Maturing a nanobody against a bacterial dioxygenase domain, one step at a time

The target is an Fe2OG dioxygenase domain-containing protein from bacteria, and the binder is a nanobody, a single antibody domain. The site poses a mixed chemical problem. Target residues I6, Y7, L72 and Y141 offer greasy and aromatic surface, while E69, E71 and E103 bring negative charge. Between them, N70, G73 and G104 leave backbone open to hydrogen bonding. A binder has to satisfy all three features at once.

Every structure here, and every effect of a sequence change, was computed by a predictive model; nothing was measured, and whether any of these designs really binds is unknown.

Target sequence: MQTPAIYLKPDFLPASDELFKRLKKEVIWDERMRARKTASFGVAYDYSQISYAETEMPEFLQVICKDIENELGFLPNNCLLNFYLDGHSSMGFHSDSTDELAEGSGVAIVSLGSLRHIAYRSKEDKNQEYFYPLPAGGLLYMSASIQEEWLHAIPKEPGAGERISLTFRKIVKKA

Starting binder sequence: EVQLVESGGGVVQPGGSLRLSCVASRIIVSLAQMAWYRQTPGNQRDWLATIIDSGATNYADSVKGRFTVSRDNAKNTVYLQMNSLRPEDTALYYCRDILPNYWGQGTLVTVSS

A model of the two together, with the target as the first chain:
Amino acid sequence: MQTPAIYLKPDFLPASDELFKRLKKEVIWDERMRARKTASFGVAYDYSQISYAETEMPEFLQVICKDIENELGFLPNNCLLNFYLDGHSSMGFHSDSTDELAEGSGVAIVSLGSLRHIAYRSKEDKNQEYFYPLPAGGLLYMSASIQEEWLHAIPKEPGAGERISLTFRKIVKKA
Amino acid sequence: EVQLVESGGGVVQPGGSLRLSCVASRIIVSLAQMAWYRQTPGNQRDWLATIIDSGATNYADSVKGRFTVSRDNAKNTVYLQMNSLRPEDTALYYCRDILPNYWGQGTLVTVSS
């Protein structure tokens, strides 16, 4: 049975509650998406038909980038934040573009706040679905190759509270 | 079941060299993201070097220029060539297949006069 090629580390970021409170209060959120609020730091990046200009990466995110490098062997240069206000905030099934990812890297997601789940659905067999928990302070890593075989989502989850995800990538700009 | 078996550890004087080997079974190292880590007692495992399917390599700043990761696809083996060794390189060295996250048992390197 084929499962998504992911890596989960639930105890990756200690003291995640303090970071959650800080980001919720201090980030200037982009509200162009209807399902959730966003912000981007680091190298410029386009996601879901929204362009995010280059912005200086704050030191506290740079520390997390170093922790990711130690865990996964690549140093991210971009962090896209998603703020889910409650369990009705969601991200529908999709695959990420890999065109701008550095060779040998993928997508690293650090979760803050309320527990949510990520769902994976096979592109070849829609009956193959897998759900994984995304607890506060946890890391999920998915390789670039997963995007060819799997769709992923953050399904609606009634009763869930506020969540911020920190999605780290190493972006290589093409000329 | 994937198995990664490290070897080549031992005792070496400062300034010396060692070559570590990682023999893999039930994976093809030329298609994998293979990495070397090290660990001292009471500390987390530190990433050192990665080699990916294309043969591209990446190194932690602490070892860049002294350590070289390579592979022999015919032997399904990954290597870590360690040069200019220092006492702070003393550690248990691990081979890792990053996804789906398999680790070897480790091989001990001691740098001591």

Residues are numbered sequentially along each chain, not by an antibody scheme. In the starting model, the binder's framework residues Y37, R45 and W47 held the target's E69–G73 stretch. CDR2 sat near target E103 and G104, and CDR3 lay along target I6, Y7, E71 and Y141. This design was the first reference. Each step below changed the current reference, and a variant replaced it only if predicted to be better.

Step 1. The mutations were S54Y and N101W. The double variant's predicted grip on the target was far looser than before, so the reference stayed. In the reference, binder S54 in CDR2 hydrogen-bonded to target E103, and binder N101 in CDR3 packed against target Y7. The model could not place the variant reliably, so its new contacts are unknown. Both mutations put a bulky aromatic where a small polar residue had been, and crowding is a plausible cause, though the two cannot be separated.

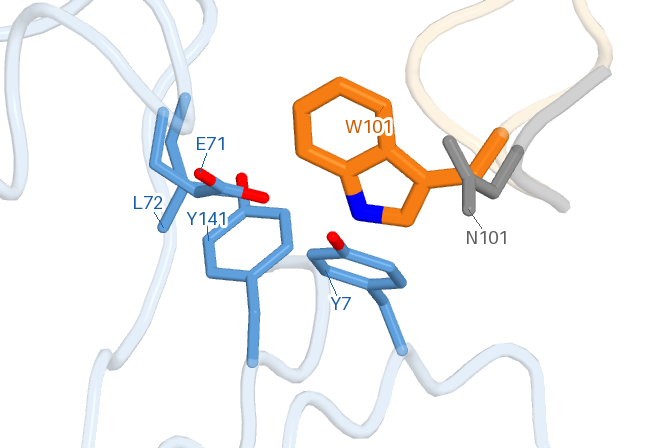
N101W, with the old side chain in gray, the new one in orange and target residues Y7, E71, L72 and Y141 in blue, laid onto the earlier design's pose. Each close-up shows one of several predicted models, with close polar atoms joined by dashes; the discussion ignores those that don't recur across predictions.

Step 2. The mutations were I52L and N101F. With both installed, the binder was predicted to prove far inferior, and the reference stayed. Binder I52 in CDR2 had packed against target E103 and G104, and N101 again against target Y7. No trustworthy arrangement emerged for the variant. Leucine is as greasy as isoleucine but shaped differently, whereas phenylalanine is much larger than asparagine; this pair alone does not show which change mattered.

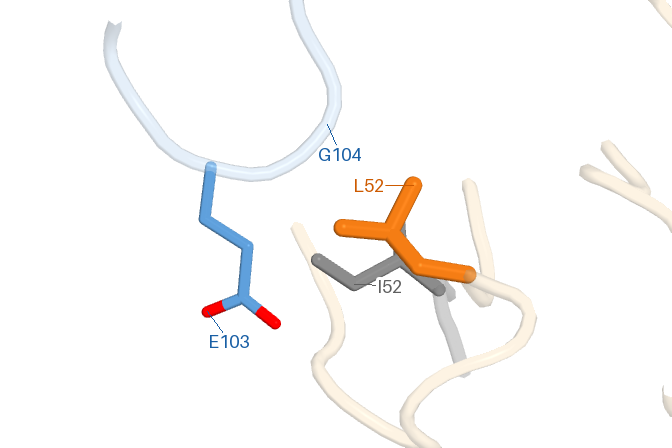
I52L beside target residues E103 and G104.

Step 3. The mutation was T50S. For this variant, the interface was predicted to bind about the same, so the reference was kept. Binder T50 in CDR2 only grazed target G73, and serine did likewise. Elsewhere the model drew a salt bridge from binder R96 to target E71, and new packing of binder I98 on target L72 and of L99 on target A5. Serine keeps the hydroxyl and loses only a methyl group, which probably explains the small effect; the extra contacts brought no predicted gain.

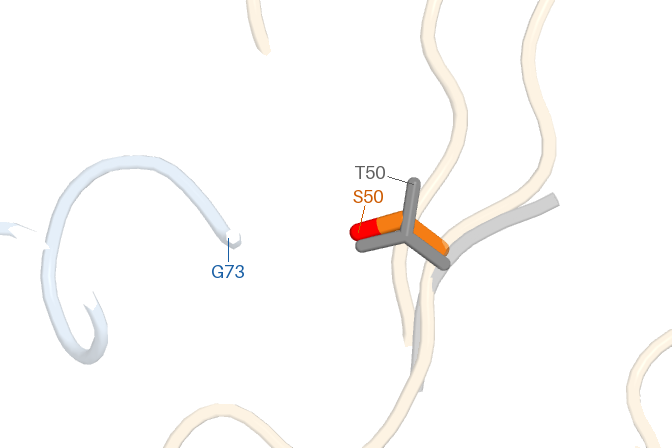
T50S beside target residue G73.

Step 4. The mutations were R96Q and L99T. Given both, the model expected severely diminished binding, and the reference stayed. Binder R96 in CDR3 had hydrogen-bonded through its side chain to the backbone of target E71, while L99 packed against target I6, Y7, Y141 and S143. The variant's pose was too uncertain to read. Glutamine lacks arginine's positive charge, which may have suited the acidic E71, but the L99T change could equally be responsible.

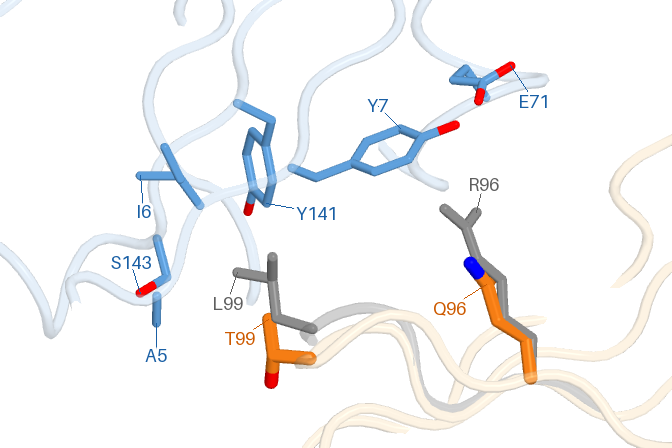
R96Q and L99T, laid onto the earlier design's pose, with target residues A5, I6, Y7, E71, Y141 and S143.

Step 5. The mutation was N101F, now on its own. Its predicted binding fell far short of the reference, which was retained. Asparagine had packed against target Y7; with phenylalanine there, the model found no dependable binding mode. Target Y7 might seem to invite an aromatic partner, but the larger ring was probably too bulky for this spot. This time the loss belongs to a single mutation.

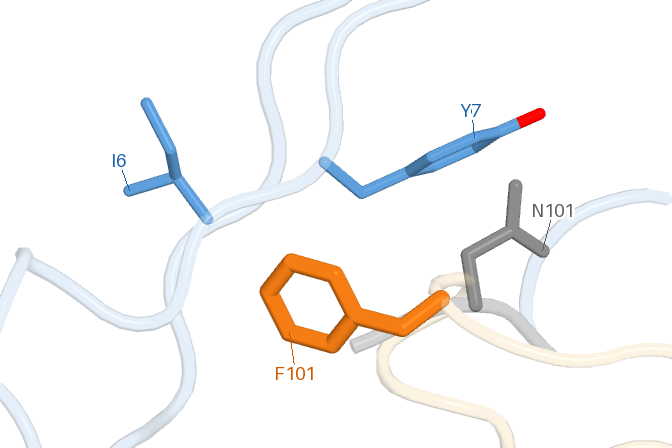
N101F, laid onto the earlier design's pose, with target residues I6 and Y7.

Step 6. The mutations were N58S and R96W. What they did to predicted binding, relative to the reference, was reduce it greatly, so neither was carried forward. Binder N58 in CDR2 had hydrogen-bonded through its side chain to the backbone of target G73, and R96 to that of target E71. The variant's contacts could not be resolved. Tryptophan, like glutamine before it, gives up the positive charge near E71, a possible reason, though N58S may have contributed.

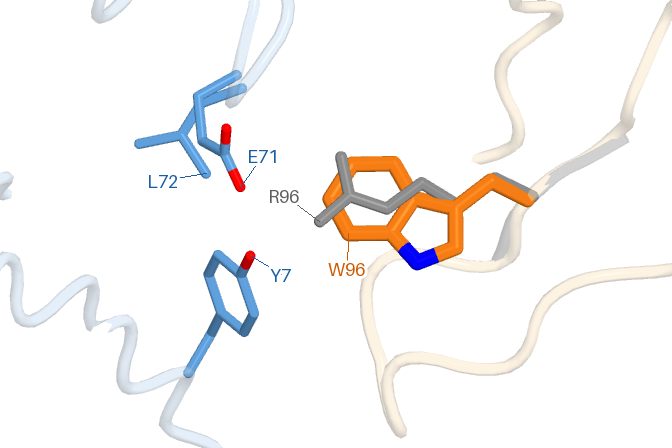
R96W, laid onto the earlier design's pose, with target residues Y7, E71 and L72.

Step 7. The mutations were A32D and L99Y. The variant's grip was predicted to be far looser than before, and the reference stayed. Binder A32 in CDR1 had no steady contact with the target, while L99 packed into the patch formed by target I6, Y7, Y141 and S143. The model lost confidence in where the variant sits. Tyrosine is larger than leucine and may have overfilled that patch, but A32D also added a charge, and the two effects are tangled.

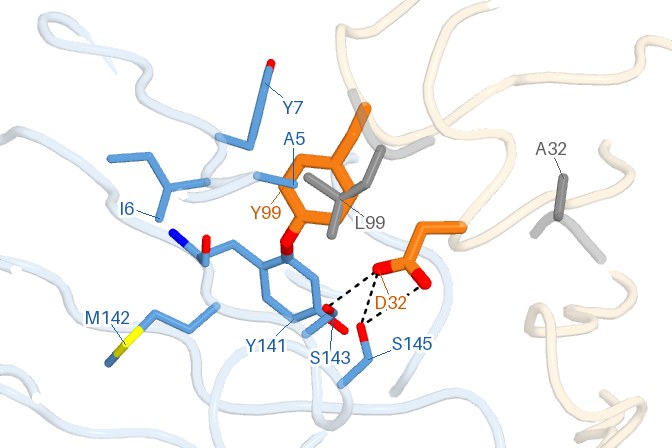
A32D and L99Y, with target residues including I6, Y7, Y141 and S143.

Step 8. The mutation was N58D. With it installed, the binder was predicted to prove far inferior, so the reference held. Asparagine's side chain had hydrogen-bonded to the backbone of target G73; the variant yielded no reliable pose. Aspartate is almost the same size but carries a negative charge, so charge, not bulk, is the likelier problem. As a lone change, it takes the full blame.

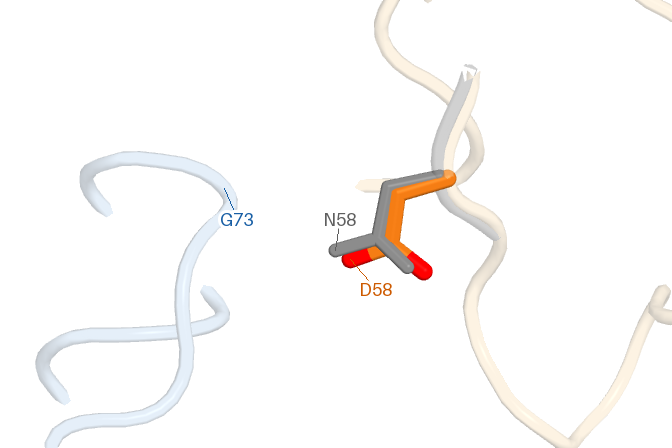
N58D, laid onto the earlier design's pose, beside target residue G73.

Step 9. The mutations were I52T, L99F and N101D. For this triple variant, the interface was predicted to bind far worse, and the reference was unchanged. The three residues had packed against target E103 and G104 (I52), target I6, Y7, Y141 and S143 (L99), and target Y7 (N101). None of the replacements could be placed with assurance. Phenylalanine, like tyrosine, may be too large at position 99, but three simultaneous changes leave the cause open.

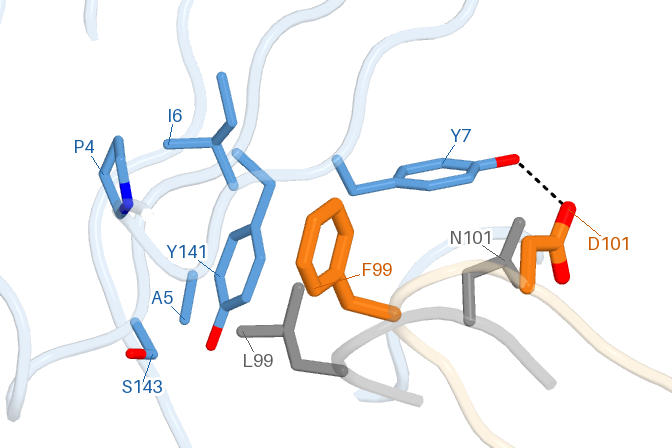
L99F and N101D, with target residues including I6, Y7, Y141 and S143.

Step 10. The mutations were T50S, N58S and N101K. Given all three, the model expected far weaker binding, and the reference stayed. T50 had only brushed target G73, N58 had hydrogen-bonded to that residue's backbone, and N101 had packed against target Y7. The variant's placement was unclear. Since T50S alone had made little difference, the trouble more likely came from N58S, N101K or the combination.

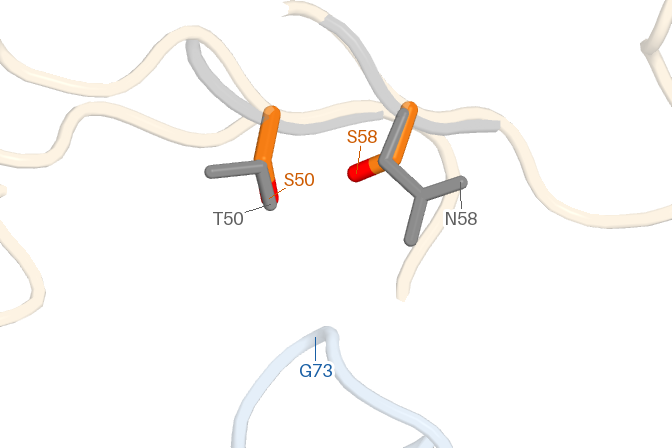
T50S and N58S, laid onto the earlier design's pose, beside target residue G73.

Step 11. The mutation was N101Y. Its predicted binding fell far below that of the reference, which was kept. Asparagine's packing on target Y7 gave way to an arrangement the model could not pin down. Tyrosine has a polar hydroxyl that phenylalanine lacks, yet it fared no better in kind, which fits the idea that an aromatic ring is too bulky here.

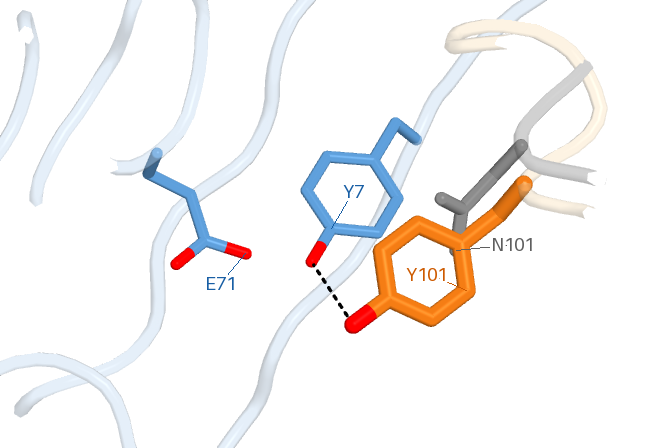
N101Y, with target residues Y7 and E71.

Step 12. The mutation was L99A. What it did to predicted binding, relative to the reference, was improve it, and it became the new reference. Alanine kept packing on target I6 and Y141 but gave up Y7 and S143. In exchange, binder Q33 hydrogen-bonded to target Y141, A56 packed on target E103, and I98 on target L72. The smaller side chain may have made room for these neighbors to settle.

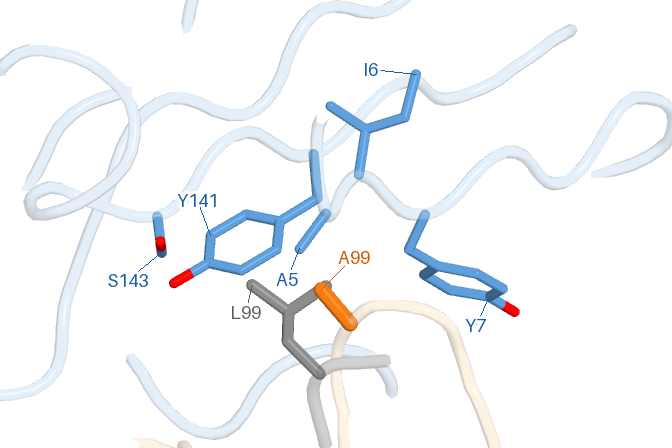
L99A, with target residues A5, I6, Y7, Y141 and S143.

Step 13. The mutations were I52V and N58G. The variant's grip was predicted to be tighter than before, and both were carried forward. Valine still packed on target G104 but no longer on E103, and glycine gave up the hydrogen bond to the backbone of target G73. These contacts show losses only, so they do not explain the gain, nor can it be assigned to either mutation.

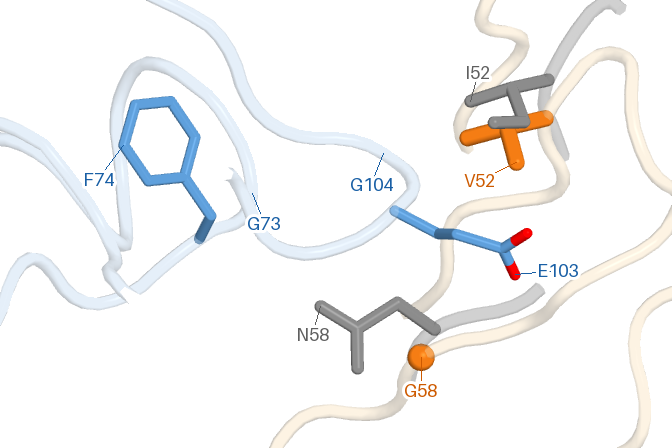
I52V and N58G, with target residues G73, F74, E103 and G104.

Step 14. The mutations were S54A, I98V and P100F. With them installed, the binder was predicted to prove far inferior, so the reference stayed. Binder S54 had hydrogen-bonded to and packed on target E103, I98 had packed on target L72 and Y141, and P100 had lightly touched A5 and I6. The new pose was not dependable. Alanine cannot replace serine's side-chain hydrogen bond, one possible cause among three changes.

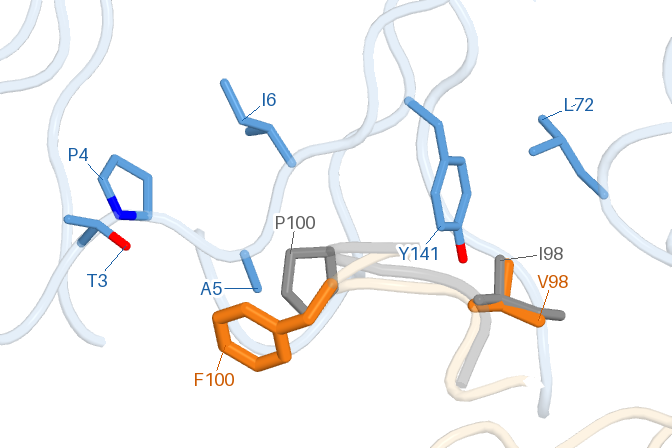
I98V and P100F, with target residues including A5, I6, L72 and Y141.

Step 15. The mutations were V52L, R96D and P100G. For this variant, the interface was predicted to bind far worse, and the reference was retained. V52 had packed on target G104, R96 had hydrogen-bonded to the backbone of target E71, and P100 had made slight contact with A5 and I6. No firm replacement contacts could be read. Aspartate reverses the charge beside acidic E71, so repulsion is a reasonable suspicion, though not an isolated one.

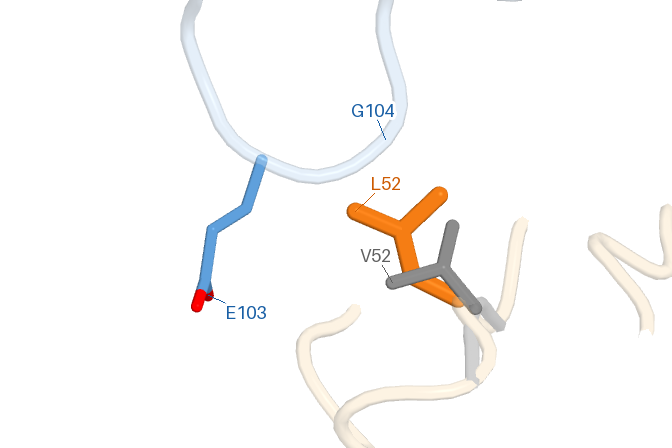
V52L, laid onto the earlier design's pose, with target residues E103 and G104.

Step 16. The mutations were I98M, A99L and P100Q. Given all three, the model expected improved binding, and they were carried forward. Methionine packed on target L72, the restored leucine packed on Y141, and glutamine made no steady contact. Binder R96 gained a hydrogen bond to target Y7, while Q33 lost its bond to Y141. Methionine's flexibility may have helped it fit against L72, but the gain belongs to the trio.

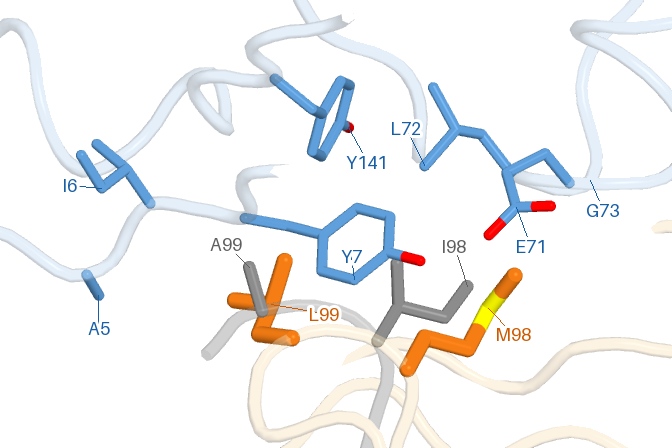
I98M and A99L, with target residues including I6, Y7, E71, L72 and Y141.

Step 17. The mutations were T50S and G58N. The variant's predicted binding outperformed the reference, and it took over that role. Serine still only skimmed target G73, but the restored asparagine now hydrogen-bonded through its side chain to the backbone of target G104, not G73 as at the start. That regained polar link may account for the improvement, although T50S came with it.

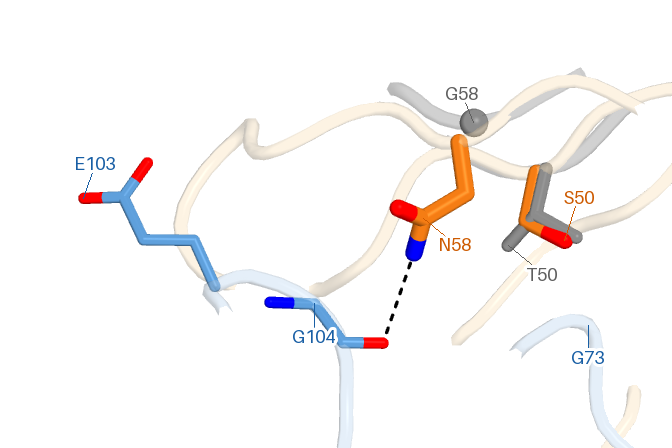
T50S and G58N, with target residues G73, E103 and G104.

The step 17 design was the best overall, and was predicted to be far better than the start. It differs from the starting binder by T50S, I52V, I98M and P100Q; positions 58 and 99 returned to their original residues.

Final binder sequence: EVQLVESGGGVVQPGGSLRLSCVASRIIVSLAQMAWYRQTPGNQRDWLASIVDSGATNYADSVKGRFTVSRDNAKNTVYLQMNSLRPEDTALYYCRDMLQNYWGQGTLVTVSS

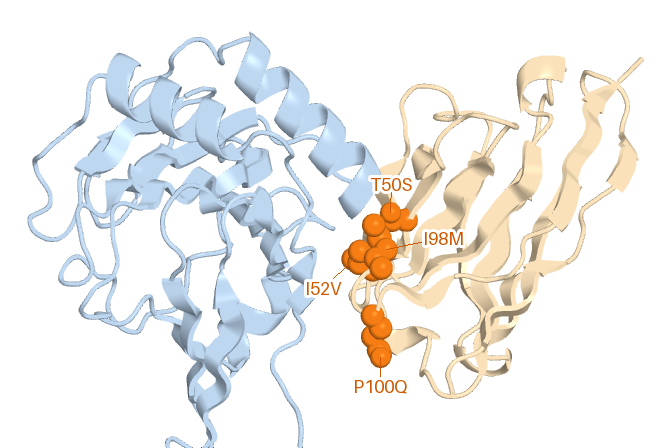
The whole final complex, with the target in pale blue, the binder in pale orange and the side chains that differ from the start as orange spheres.

What this target wants from a binder, as far as the predictions go, is a firm framework anchor, a greasy but modest CDR3, and a small, neutral CDR2. Binder Y37, R45 and W47 hold the target's E69–G73 stretch, partly through backbone hydrogen bonds from R45 and W47 to N70; they were never mutated, so their importance is read from contacts alone. At position 96, the predictions favor arginine, which in the final model bonds to Y7 and forms a salt bridge with E71. Uncharged or acidic replacements always accompanied losses, but never alone.

Position 98 favors a greasy side chain against L72, with methionine in the best design. Position 99 accepted alanine or leucine, depending on its neighbors; tyrosine, phenylalanine and threonine appeared only in losing combinations. Position 101 favors asparagine beside Y7, and phenylalanine and tyrosine are the clearest changes to avoid. In CDR2, valine at 52 suits G104, and asparagine at 58 can reach the backbone of G104. Aspartate at 58 is best avoided, while glycine was tolerated alongside I52V. Position 50 matters little on its own. Serine at 54 is a cautious choice: its replacements failed only in company, and its bond to E103 is not among the final model's main contacts.